How can a binder cover exposed hydrophobic side chains while also satisfying the acidic groups beside them? That is the problem posed by this site on a STAS/SEC14 domain-containing protein from Hymenobacteraceae, where helices and adjoining loops place valine, methionine and isoleucine among aspartates and glutamates.

Target sequence: MNIFHNSFIKLDYEPTTDVLSVNMPTVNVVNMSEVKHTLEIIVEHVRSYDVKRLLVDARKTEIEIDEDIYTAIVSEFSRSLMATRLQKVARIVSSSTVRENVVKKVYGENKLTLEFKNFTDIAPAMEWLVQRER

Starting nanobody: QVQLVESGGGLVQAGGSLRLSCAASGSISSLAAVGWYRQAPGKQREVVATSFIGGYKFYADSVKGRFTISRDNDKNTVDLQMNNLKPEDTADYYCRAYRRISRGSALRYWGQGTQVTVSS

All structures and outcomes here reflect a computer model's assessment of the interface, and none was measured. Numbering runs sequentially along each chain and follows no antibody scheme.

At the start, the nanobody's CDR2 lies against target M32, I69 and A72, and its backbone hydrogen-bonds to target S33. CDR3 covers target V29 and V30, while its R96 and R108 form salt bridges with target D66. Each design mutates the baseline, meaning the best nanobody so far, and is compared with it.

Q: What does Y98W+S105T do in CDR3?

A: Predicted affinity rises, and this design becomes the baseline. Y98 rests against target V29, D66 and I69, whereas W98 keeps only the valine in this model. S105 has no steady partner, and T105 just grazes target V30. The nanobody's A32 also gains packing against target V30. A better fit around the two valines may help, but the contacts do not clearly explain the gain.

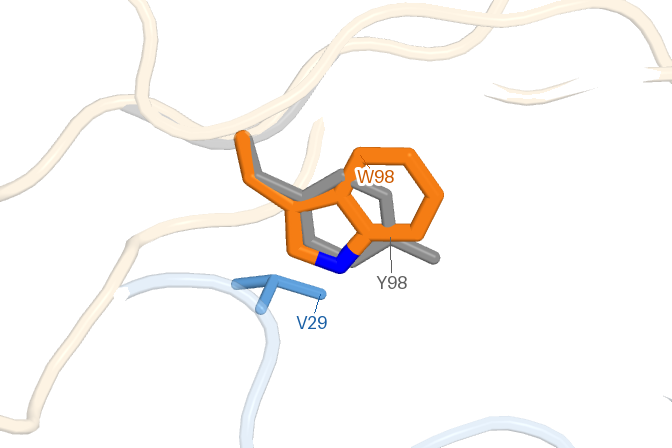
Y98W beside target V29, with the old binder laid onto the new pose, the old side chain gray, the new one orange and target residues blue. Dashes in these pictures mark polar contacts in a single prediction; the text counts only contacts that most of the models share.

Q: How does F58I+W98V fare?

A: Predicted binding is greatly reduced. In the baseline, F58 in CDR2 covers target I69 and A72, and W98 covers target V29. With both rings replaced by smaller, β-branched side chains, the nanobody cannot be placed reliably. Lost hydrophobic coverage is a plausible cause.

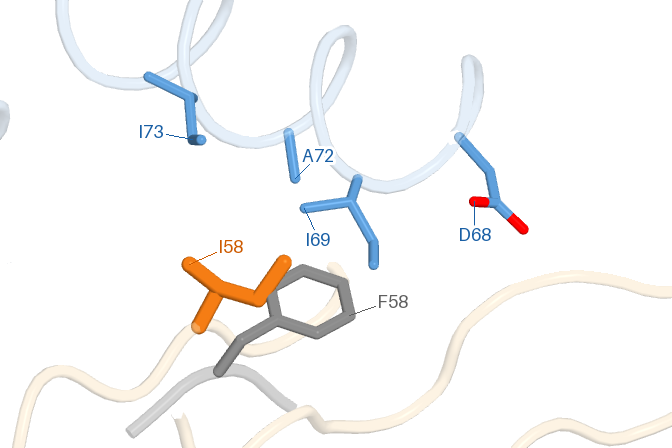
F58I with target D68, I69, A72 and I73.

Q: What follows from I53L+F58D in CDR2?

A: Predicted affinity falls steeply. I53 normally hydrogen-bonds to target S33 through its backbone, which leucine could also do, yet no dependable complex emerges. The likelier culprit is aspartate, which puts a charge where F58 meets the nonpolar target I69 and A72.

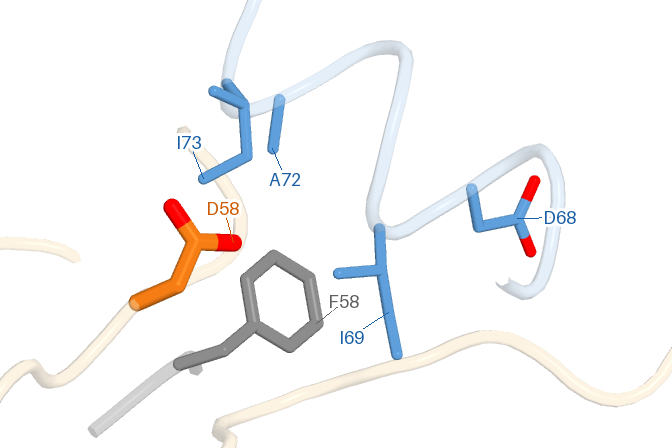
F58D near target D68, I69, A72 and I73.

Q: What about T50S+G55L, also in CDR2?

A: The pair is predicted to diminish binding sharply, and the binding mode becomes uncertain. Beforehand, T50 lightly touches target I69 and G55 brushes target S33. Serine removes a methyl group beside a hydrophobic partner, while leucine may strain a turn suited to glycine.

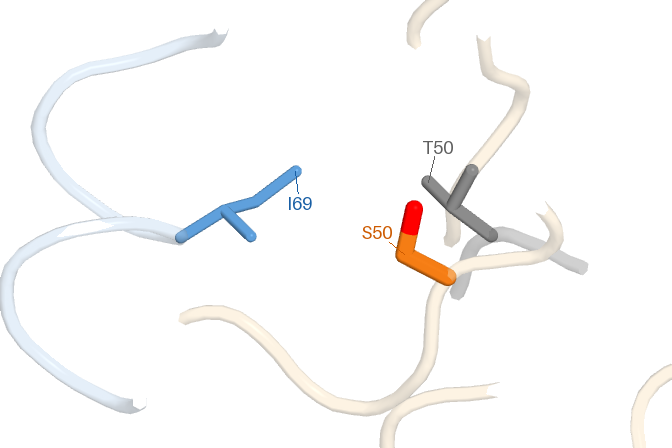
T50S beside target I69.

Q: How does I53R+G55K compare?

A: Predicted binding is much reduced, with no trustworthy placement. Both positions adjoin target S33, to which the I53 backbone bonds. Two long, positively charged side chains may disturb this close approach.

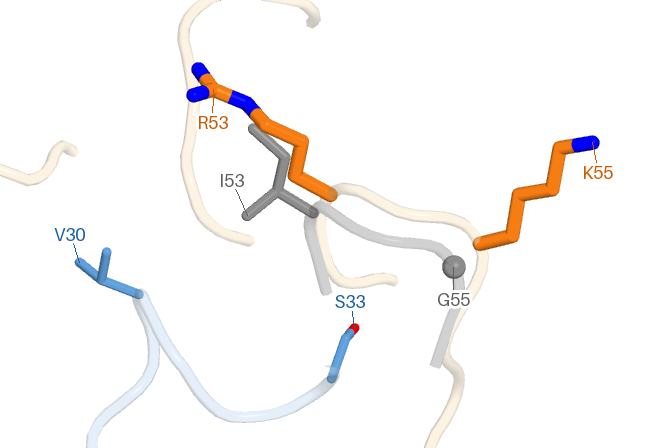
I53R+G55K laid onto the earlier design's pose, near target V30 and S33.

Q: What happens with Y56S+F58Y?

A: Predicted affinity falls a long way. Y56 in CDR2 spans target M32, S33, K36 and I73 and makes a backbone hydrogen bond with that serine, but S56 merely skims target K36. Y58 retains the old packing on target I69 and A72 and adds target D68. Losing the ring at position 56 therefore seems the main cost.

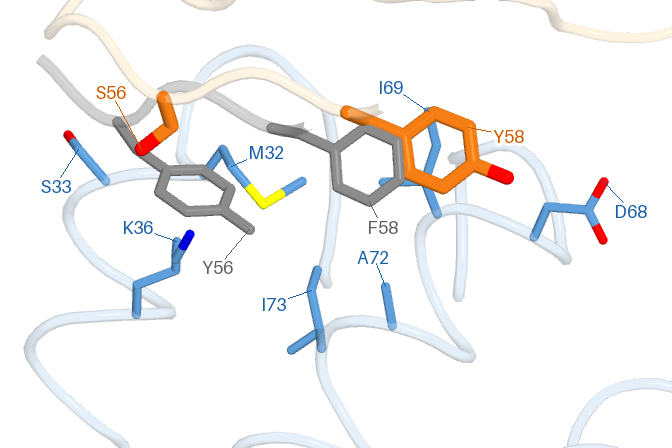
Y56S+F58Y among target M32, S33, K36, D68, I69, A72 and I73.

Q: What is the effect of A32F+R100F?

A: Predicted binding is severely reduced. A32 in CDR1 and R100 in CDR3 both lean on target V30, and the mutant finds no convincing orientation. Two rings may crowd this part of the target loop.

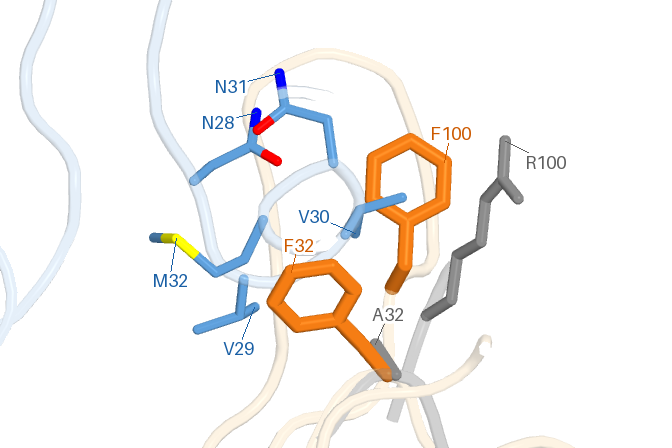
A32F+R100F laid onto the earlier design's pose, along target N28 to M32.

Q: Where does F52L+T105N lead?

A: Predicted affinity drops heavily, leaving the complex poorly defined. F52 in CDR2 bridges target V29, M32 and I69, whereas T105 hardly reaches target V30. Leucine probably cannot fill the ring's place in this hydrophobic cluster, though its effect is not isolated.

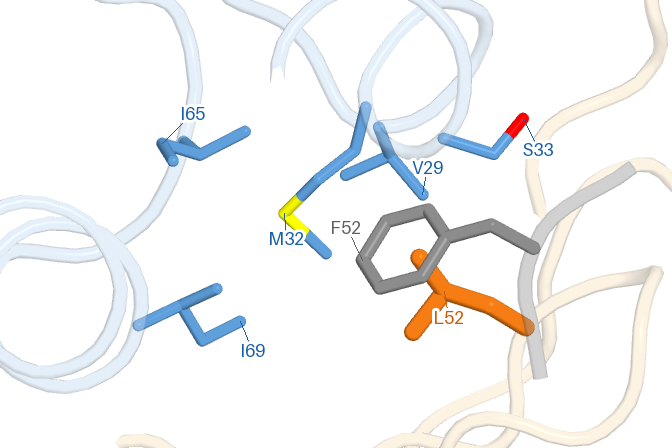
F52L with target V29, M32, S33, I65 and I69.

Q: How does A32Y+R100F turn out?

A: It is predicted to diminish binding greatly. The two residues resting on target V30 again become aromatic, and again no reliable arrangement results. Tyrosine's hydroxyl apparently offers no remedy for the added bulk or the missing arginine.

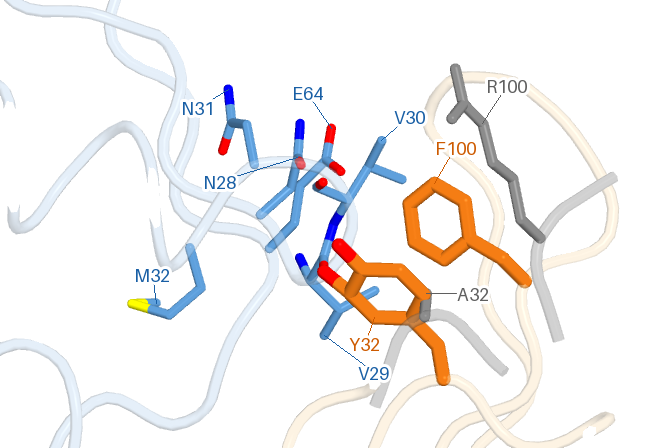
A32Y+R100F near target N28 to M32 and E64.

Q: What does Y56W+A106L do?

A: Predicted binding is reduced. W56 keeps the tyrosine's contacts and adds target I69. In CDR3, L106 packs against target V29, where alanine only brushes target V29 and V30. These added contacts do not explain the loss.

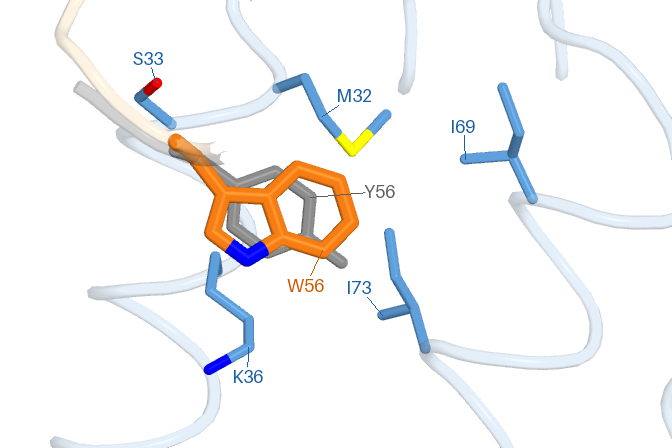
Y56W against target M32, S33, K36, I69 and I73.

Q: How does V34M+F58L fare?

A: Predicted binding is improved, and both mutations join the baseline. Position 34 in CDR1 has no steady target contact before or after, and L58 covers target I69 and A72 just as phenylalanine does. Elsewhere, framework Y37 shifts its packing and hydrogen bond from target D66 to D68, and Y56 gains a hydrogen bond to target E76. The interface may settle more comfortably, but neither mutation can take sole credit.

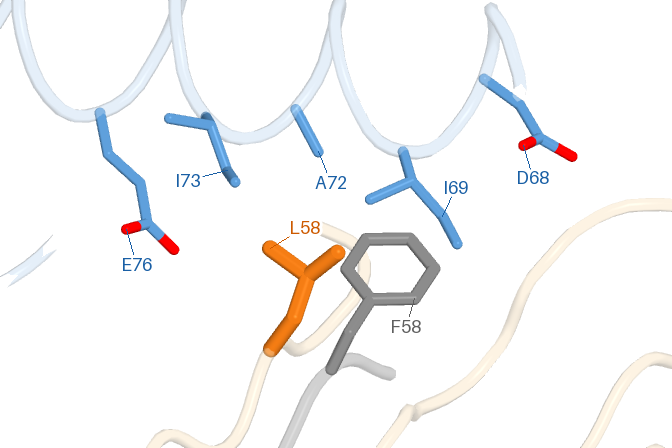
F58L with target D68, I69, A72, I73 and E76.

Q: What follows from Y56F+W98Y?

A: Predicted affinity falls sharply. F56 preserves the packing but lacks the hydroxyl that bonds to target E76. In this baseline W98 contacts target V29, D66 and I69; Y98 keeps the valine and aspartate, including a hydrogen bond to the latter, but loses the isoleucine. G55 also loses its backbone bond to target S33. Together these losses may outweigh the bond Y37 regains with target D66.

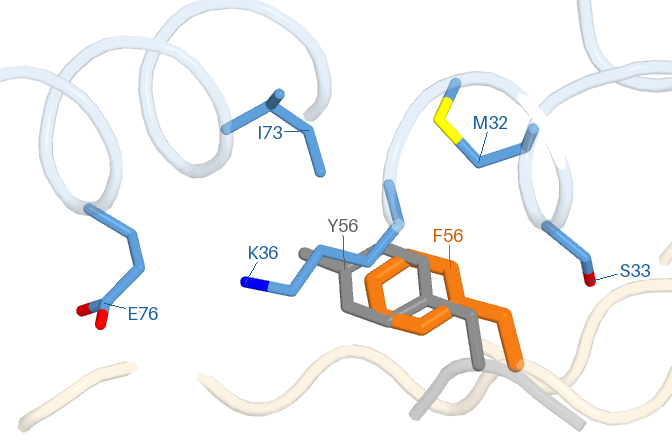
Y56F among target M32, S33, K36, I73 and E76.

Q: What about A32V+Y56W?

A: Predicted binding is strongly reduced. A32 touches target V29 and V30, but V32 keeps only the first. W56 still bonds to target E76 and reaches target V35, yet both it and G55 lose their backbone bonds to target S33. L58 leaves target I69, and W98 loses its bond to target D66, suggesting that the larger side chains push the interface out of register.

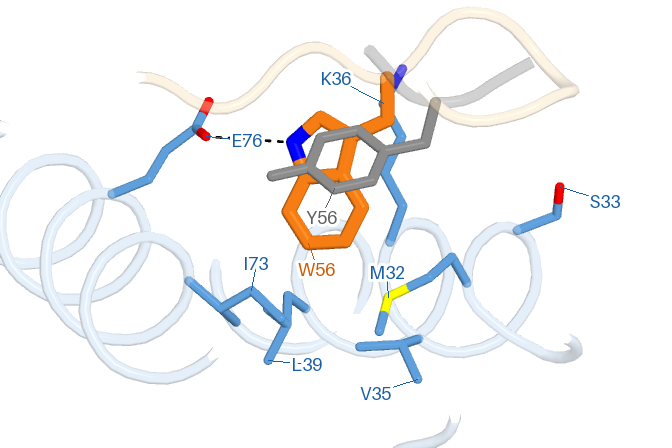
Y56W with target M32, S33, V35, K36, L39, I73 and E76.

Q: What happens with L58R+R100L?

A: Predicted affinity plunges, and the model cannot settle on a complex. Arginine brings charge to where L58 covers target I69 and A72, while leucine replaces the long, charged R100 beside target V30. Either mutation could be responsible.

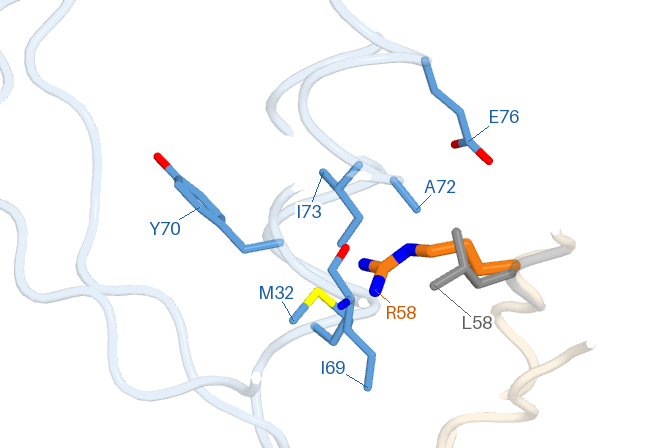
L58R laid onto the earlier design's pose, near target I69, A72, I73 and E76.

Q: What is the effect of A32N+T50I?

A: The pair is predicted to boost binding and is carried forward. N32 keeps alanine's contacts with target V29 and V30, while I50 packs against target I69, which threonine scarcely reaches. G54 gains a backbone bond to target S33, and R100 gains packing on target N28 and a salt bridge with target E64. These additions plausibly outweigh Y56 losing its bond to target E76 and L58 leaving target I69, though the two mutations' shares are unknown.

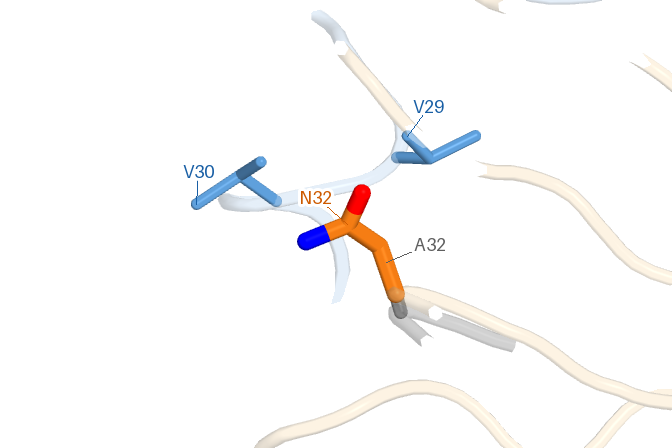
A32N beside target V29 and V30.

The best design overall is A32N+V34M+T50I+F58L+W98 with T105, the last two coming from Y98W+S105T, and its predicted binding is far better than the starting nanobody's. Its interface is modelled with confidence.

Final sequence: QVQLVESGGGLVQAGGSLRLSCAASGSISSLNAMGWYRQAPGKQREVVAISFIGGYKLYADSVKGRFTISRDNDKNTVDLQMNNLKPEDTADYYCRAWRRISRGTALRYWGQGTQVTVSS

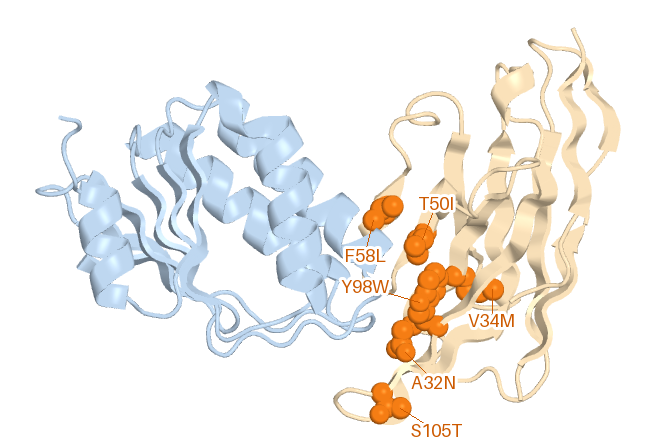
The final complex, with the target pale blue, the binder pale orange and side chains that differ from the start as orange spheres.

For this target, the predictions favor a hydrophobic centre: binder I50, F52 and W98 around target I69, L58 on target A72, and Y56 across target M32, K36 and I73. Every design replacing Y56 fares worse, although each also carries another mutation. Binder I53, G54 and G55 present their backbone to target S33, and a modest side chain, alanine or asparagine, suits position 32 beside target V29 and V30. Around this centre, the predictions favor polar partners for the acids: R96, R108 and W98 for target D66, Y37 for target D68, and R100 and the G104 backbone for target E64.

With the caution that all mutations come in pairs, the predictions argue against charge at binder position 58, rings or valine at 32, long side chains at 55, smaller residues at 52 or 98, and hydrophobic replacements for R100.